Interviewer: The target is an S-type pyocin domain-containing protein from Pantoea, possibly just one domain of it.

Its sequence is: MLSNSYGETNARGKYSGREYNKDKAGGPIQELDWRTASIDREGVDKVKLHTGRFGESSENTVMIDRLEKILTGELQATDTDKRFYTHEVRELERYRSLGVSDGSVPENNYEVWNNTHTATLEYYKLSSDEALLYAPEALNPLE

The starting minibinder is: QTIYERIAEAIKIMNEEQLETIIIALKIAHRLAVAAGGSDDDIQNLEDNIFKAQMQLAEVRNQ

The predicted pose of the binder on its target:
Amino acid sequence: MLSNSYGETNARGKYSGREYNKDKAGGPIQELDWRTASIDREGVDKVKLHTGRFGESSENTVMIDRLEKILTGELQATDTDKRFYTHEVRELERYRSLGVSDGSVPENNYEVWNNTHTATLEYYKLSSDEALLYAPEALNPLE
Amino acid sequence: QTIYERIAEAIKIMNEEQLETIIIALKIAHRLAVAAGGSDDDIQNLEDNIFKAQMQLAEVRNQ
């Protein structure tokens, strides 16, 4: 049942372990090394746009609040902030490459998400460990 | 039918409070599975059900 939700898959991510379709993952994407990325207003607006298509999420809200504080200089970006930022920006780029209108939820939304999300993790050589993309305060919903 | 498929079916009929709760439970299960070195398929199935629950929550909030 869940394999049908993914649509056809043809690869397994070396770093993430996820099954996906590498030919339906969108791209090519612009190169963006999270270690050297500058967090700016344009990019944060892209993060908001992309995360917003998935509805309200407490963990994304926390990370977006962090990014806003980074823009004002109130907070210094961590490696986790940079990984979250670049992941969301490049996942949006993959959605756009696939012809998905900004902010929309495509009909095969789970398939599109799985392919783009997994390909973006693999591009950055990241596992599915949520601590790579989310600050500790974003991950503690019971606190 | 796997436990993951049963959860995915249940998500379709959950209300907002149930969805908020199941998302927390799935995130905890995911964290434990990753820490324990669980199978790639189990980890992906948990991540998938989190995504499905989040999308269903967004839909319920828009009703």
């Amino acid at each position: 049942m869940l394999s049908n939700s993914y649509g056809e898959t043809n690869a397994r991510g070396k770093y993430s372990g996820r099954e996906y379709n590498k030919d339906k993952a969108g791209g090519p994407i612009q190169e963006l090394d999270w270690r050297t990325a500058s967090i700016d207003r344009e990019g944060v607006d892209k993060v908001k746009l992309h995360t917003g298509r998935f509805g309200e999420s407490s963990e994304n809200t926390v990370m977006i609040d962090r990014l806003e504080k980074i823009l004002t200089g109130e907070l210094q970006a961590t490696d986790t902030d940079k990984r979250f930022y670049t992941h969301e920006v490049r996942e949006l780029e993959r959605y756009r490459s696939l012809g998905v209108s900004d902010g929309s939820v495509p009909e095969n939304n789970y398939e599109v998400w799985n392919n783009t999300h997994t390909a973006t993790l693999e591009y950055y050589k990241l596992s599915s460990d949520e601590a790579l993309l989310y600050a500790p305060e974003a991950l503690n919903p019971l606190e | 039918q796997t436990i993951y498929e049963r959860i995915a079916e249940a998500i379709k009929i959950m209300n907002e409070e149930q969805l908020e709760t199941i998302i927390i439970a799935l995130k905890i299960a995911h964290r434990l599975a990753v820490a324990a070195g669980g199978s790639d398929d189990d980890i992906q199935n948990l991540e998938d059900n989190i995504f499905k629950a989040q999308m269903q929550l967004a839909e319920v909030r828009n009703q």

How does it sit?

Designer: Mostly on its third helix. There, binder D41, E47, D48 and R61 form salt bridges, Q44 lies against target Y6 and R18, and F51 meets target F54, Y110 and W113. From helix 2, binder K27 and R31 pair with target E59 and E130. All structures and binding effects here are computed estimates, untested by experiment.

Interviewer: Take R31N/N49F. Binder R31 pairs with target E130 and hydrogen-bonds to the L139 backbone, while binder N49, on helix 3, has no steady contact. Is this mutant a stronger binder than the start, or a weaker one?

Designer: A weaker one, by prediction. N31 only grazes target E130, and F49 finds no partner, though binder A58 now meets target G55. Losing arginine's reach and charge is the likely cost.

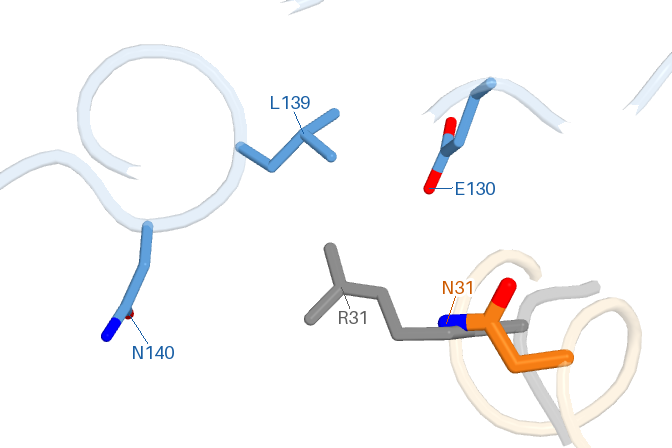
Binder R31N near target E130 and L139, with the old side chain gray, the new one orange and target residues blue. In every panel, a dashed line is a polar contact in that particular model; the text counts only contacts that most of the models share.

Interviewer: In Q44R/F51I, binder Q44 starts with hydrogen bonds to target N114 and the E19 backbone, and F51 with its three aromatic neighbors. Does the pair improve or worsen binding?

Designer: It is predicted to worsen it greatly. The binder has no reliable placement, so there are no new contacts to interpret, and either replacement could be responsible.

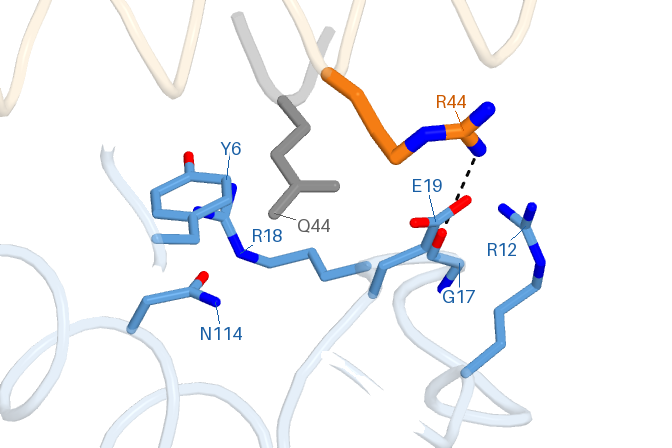
Binder Q44R with target Y6, R18, E19 and N114.

Interviewer: In helix 3, D48 hydrogen-bonds to target Y6 and pairs with R18, while binder A58 brushes target F54 and G55. Is D48Y/A58N an upgrade?

Designer: Yes, a predicted upgrade, and it becomes the current lead. Y48 rests against target S5, Y6 and Y110, and N58 hydrogen-bonds to the target's F54 backbone. Binder N45 also gains bonds to target Y6, though a few contacts disappear, including binder E47's bond to target S128. Broader aromatic packing and the new backbone bond may both contribute.

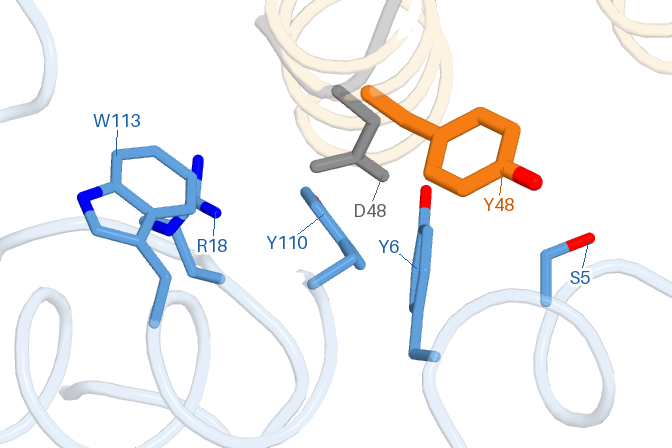
Binder D48Y with target S5, Y6, R18 and Y110.

Interviewer: That leaves binder E47 with its salt bridge to target R18. Tighter or looser binding after E47D?

Designer: Tighter in the model, so D47 joins the current lead. It keeps the bridge, hydrogen-bonds to target Y110 and touches W113. This replacement comes alone and earns the credit: being one carbon shorter probably seats the same charge more snugly.

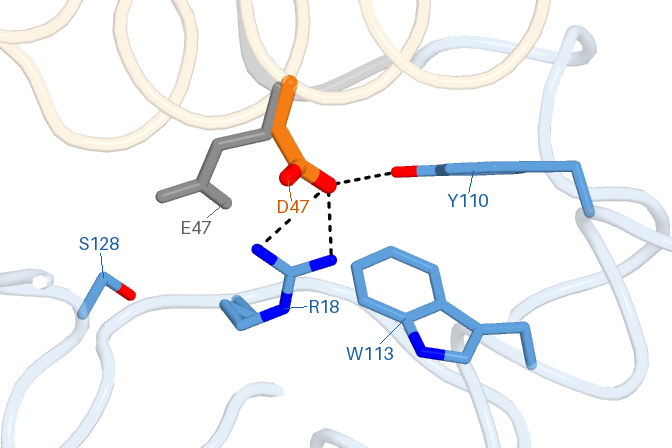
Binder E47D with target R18, Y110 and W113.

Interviewer: I28K/D47W replaces that aspartate, along with helix 2's I28, which has no lasting target contact. Would it bind any differently from the current lead?

Designer: Yes, far more weakly, the prediction says. W47 lies against target W113 and E130 but loses the R18 bridge and Y110 bond, while binder K28 stays unengaged. Bulk seems a poor substitute for the acid, although K28 could also disturb the binder itself.

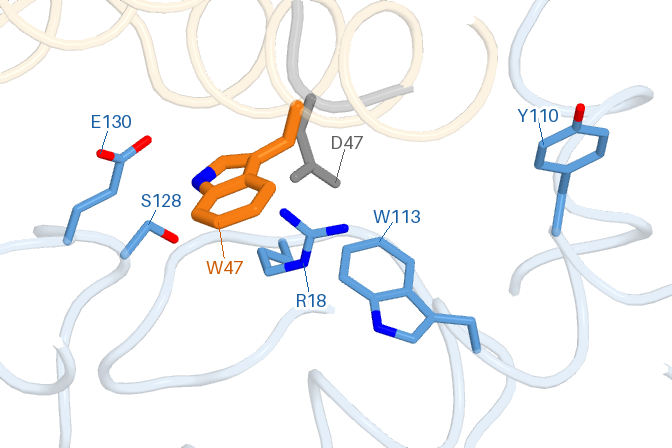
Binder D47W with target R18, W113 and E130.

Interviewer: Binder Q44 links to target Y6, R18, E19 and N114, and its neighbor N45 bonds to target Y6. Does Q44F/N45H make the binder stick better?

Designer: No, predicted binding is much worse. F44 keeps only the packing against target Y6, and H45 touches target L2 instead. Target R12 also trades binder D41 for D40. Phenylalanine cannot reproduce glutamine's side-chain hydrogen bonds, so a broken polar network is a plausible cause.

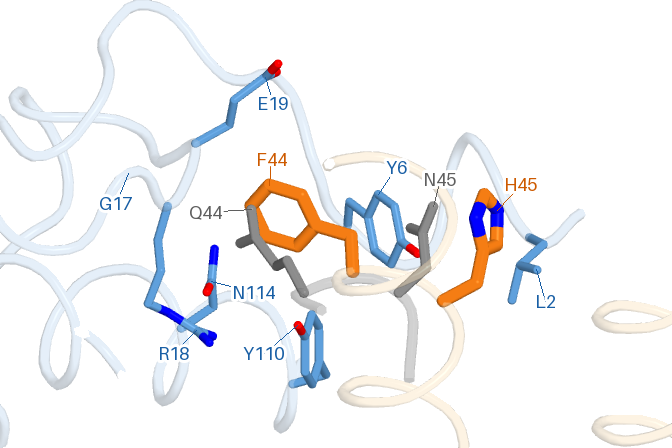
Binder Q44F/N45H with target L2, Y6, E19 and N114.

Interviewer: Q44N/Y48A shortens that same glutamine and removes the binder ring lying against target S5, Y6 and Y110. Stronger than the current lead, or weaker?

Designer: Much weaker, as modeled. N44 still contacts target Y6 but misses E19 and N114, and binder A48 touches target Y6 and Y110 without S5. An amide may need glutamine's length here, though the missing ring confounds the comparison.

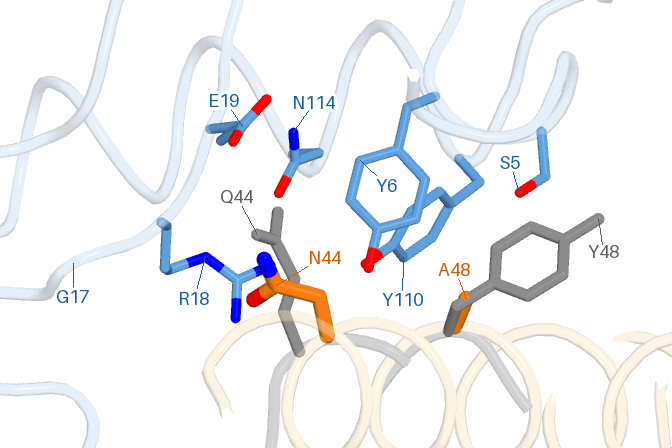
Binder Q44N/Y48A with target S5, Y6, E19, Y110 and N114.

Interviewer: Q44D/D47E changes the glutamine that bonds to target E19 and N114, and the aspartate that meets target R18, Y110 and W113. Does it improve or worsen binding?

Designer: It worsens computed binding sharply. D44 holds only target Y6, and E47 only target R18. Glutamate has already proved less favorable in the predictions, and the short acid at binder position 44 probably adds to the loss by abandoning glutamine's partners.

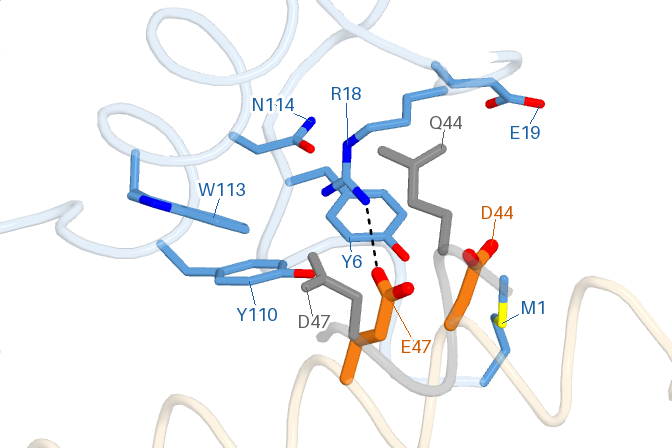
Binder Q44D/D47E with target Y6, R18, Y110 and N114.

Interviewer: Further along helix 3, binder Q54 bonds to the backbone of target E56, and binder Q56 has no regular partner. Is Q54R/Q56K an upgrade?

Designer: No, more of a predicted sidegrade, so the current lead stays. R54 forms a salt bridge with target E59, while K56 remains out of contact. One polar interaction apparently replaces another of similar worth.

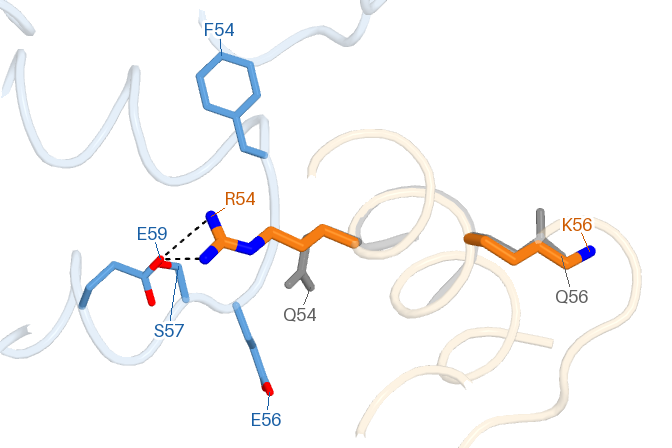
Binder Q54R/Q56K with target E56 and E59.

Interviewer: Binder H30, on helix 2, just skims target E130, and binder N58 bonds to the target's F54 backbone. Tighter or looser after H30Y/N58H?

Designer: Neither, really, by prediction, and the pair is not kept. Y30 bonds to the target's S128 backbone and leans on E130, while H58 gives up its hydrogen bond and rests on target G55. A gain and a loss may cancel.

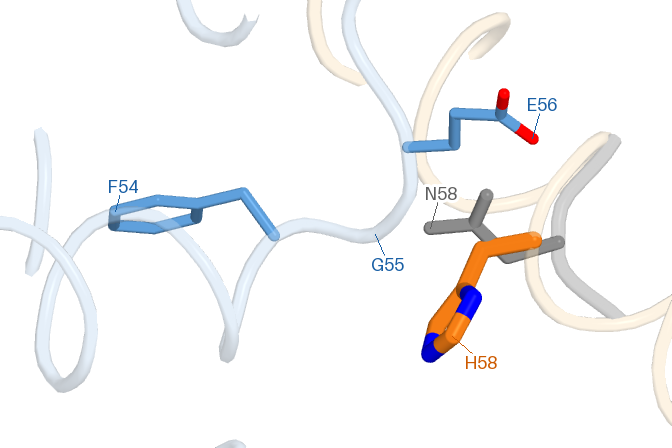
Binder N58H with target F54, G55 and E56.

Interviewer: Helix 2's V34 has no steady contact, while binder D41 pairs with target R12 close to the acidic E19. Would V34D/D41W bind any differently?

Designer: Yes, it is expected to bind far more weakly. D34 sits near target D129, and W41 makes no lasting contact. The mutant both brings like charges together and removes a salt bridge, and either could hurt.

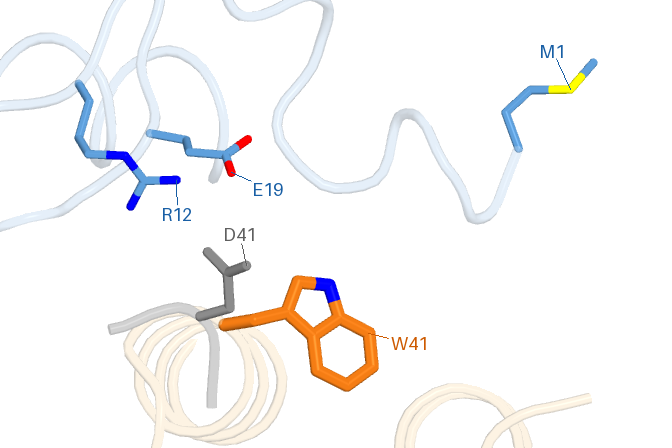
Binder D41W with target R12 and E19.

Interviewer: Q44F/N58S replaces two binder amides, one bonded to target E19 and N114, the other to target F54. Does it make the binder stick better?

Designer: No, modeled binding is much worse. F44 lies against target Y6 and R18 without the hydrogen bonds, and S58 scarcely reaches target G55. Binder D41 also loses its bridge to target R12. This again suggests that packing alone is insufficient at position 44.

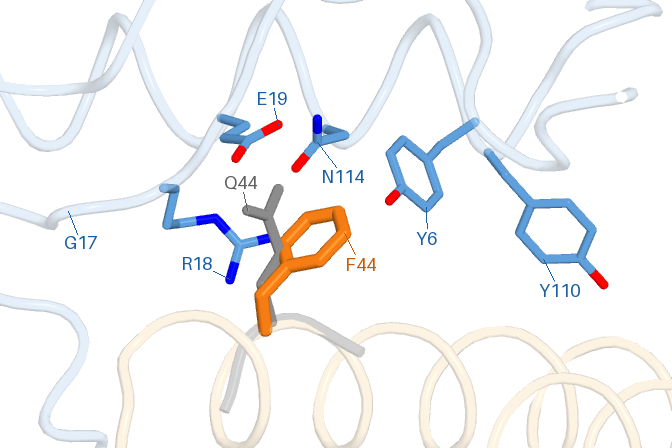
Binder Q44F with target Y6, R18, E19 and N114.

Interviewer: Binder K27 pairs with target E59, and F51 nestles among target F54, N109, Y110 and W113. Is K27D/F51Y a stronger binder or a weaker one?

Designer: A far weaker one in the prediction, which settles on no trustworthy bound arrangement. An acid facing target E59 could be repelled, and tyrosine's hydroxyl might not fit the aromatic cluster, but there are no contacts to check either idea against.

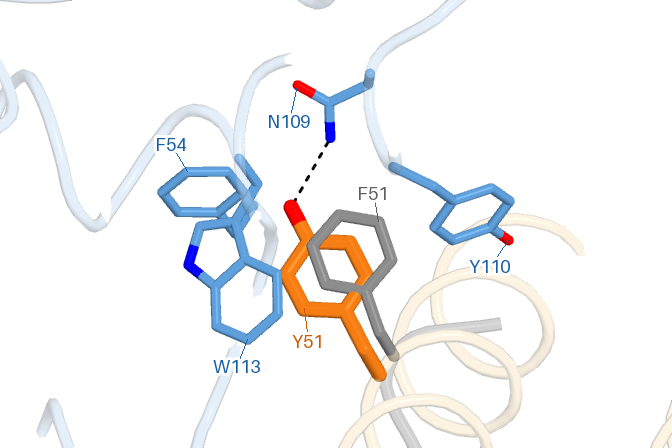
Binder F51Y with target F54, N109, Y110 and W113.

Interviewer: In K12P/H30R, helix 1's K12 has no consistent target contact, and binder H30 only brushes target E130. Does this improve or worsen binding?

Designer: It improves predicted binding, and both replacements enter the current lead. R30 bonds to the target's S128 backbone, despite approaching the positive R18. Binder P12 makes no steady contact, and D47 loses its contacts with target Y110 and W113. The new bond may help, but Y30 makes it too in a neutral mutant, and proline usually strains a helix. The contacts don't fully explain this gain.

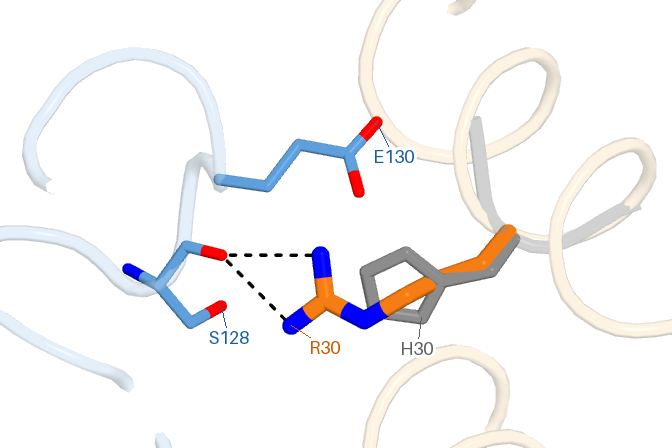
Binder H30R with target S128 and E130.

Interviewer: Binder E5, on helix 1, lies against target M1 and L2, and D40, on helix 3, against target G17. Is E5D/D40G an upgrade?

Designer: No, a predicted downgrade. D5 hardly reaches target L2, G40 hardly reaches target G17, and binder Y48 loses its packing with target Y6. Trimming these side chains probably sacrifices useful contact, and glycine may also loosen the helix.

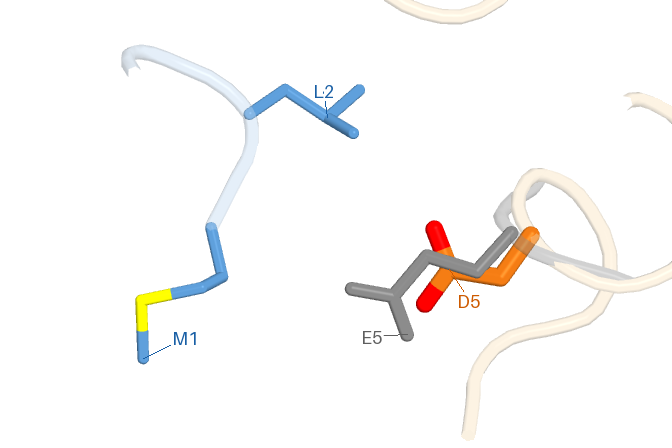
Binder E5D with target M1 and L2.

Interviewer: Binder Y48 covers target L2, S5, Y6 and Y110, and N58 holds the target's F54 backbone. Tighter or looser after Y48D/N58P?

Designer: Much looser, as computed. D48 hydrogen-bonds to target S5 and Y110 and still touches Y6, but binder P58 loses steady contact, and helix 1 gives up some packing against target M1 and L2. The lost ring and a helix-disrupting proline are both plausible causes.

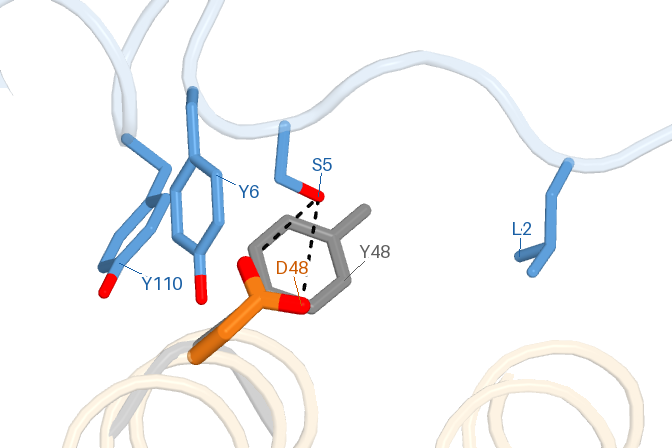
Binder Y48D with target L2, S5, Y6 and Y110.

Interviewer: Which design comes out best overall?

Designer: The one carrying K12P/H30R/E47D/D48Y/A58N. It is predicted to bind far better than the start, with a confidently modeled interface.

Its sequence is: QTIYERIAEAIPIMNEEQLETIIIALKIARRLAVAAGGSDDDIQNLDYNIFKAQMQLNEVRNQ

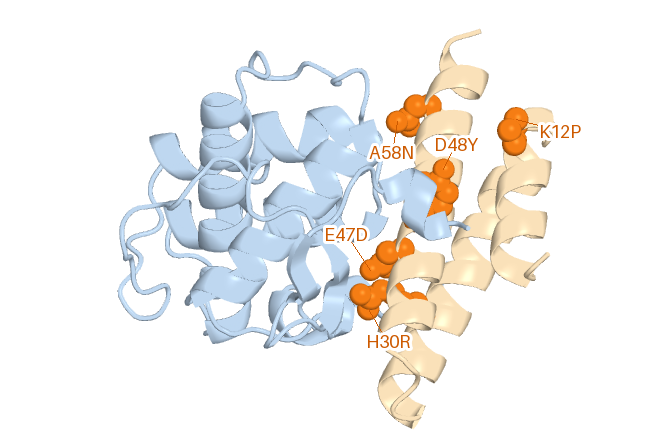
The whole final complex, with the target pale blue, the binder pale orange and side chains that differ from the start as orange spheres.

Interviewer: So what does this target want from a binder?

Designer: The predictions favor an interface carried by helix 3. That means glutamine at binder position 44 to reach target E19 and N114, a short acid at 47 for target R18, tyrosine at 48 against target Y6 and Y110, and phenylalanine at 51 in the aromatic cluster. Around these, they favor an acid at 41 for target R12, hydrogen-bond donors at 30 and 58 for the target's backbone, and positive side chains at 27 and 31 for target E59 and E130.

They disfavor mutants that replace binder Q44 or F51, put bulk in place of the acids at 41 or 47, shrink position 48, or set acids facing target E59 or D129. Only E47D is assessed alone, so the other preferences are inferences from paired replacements.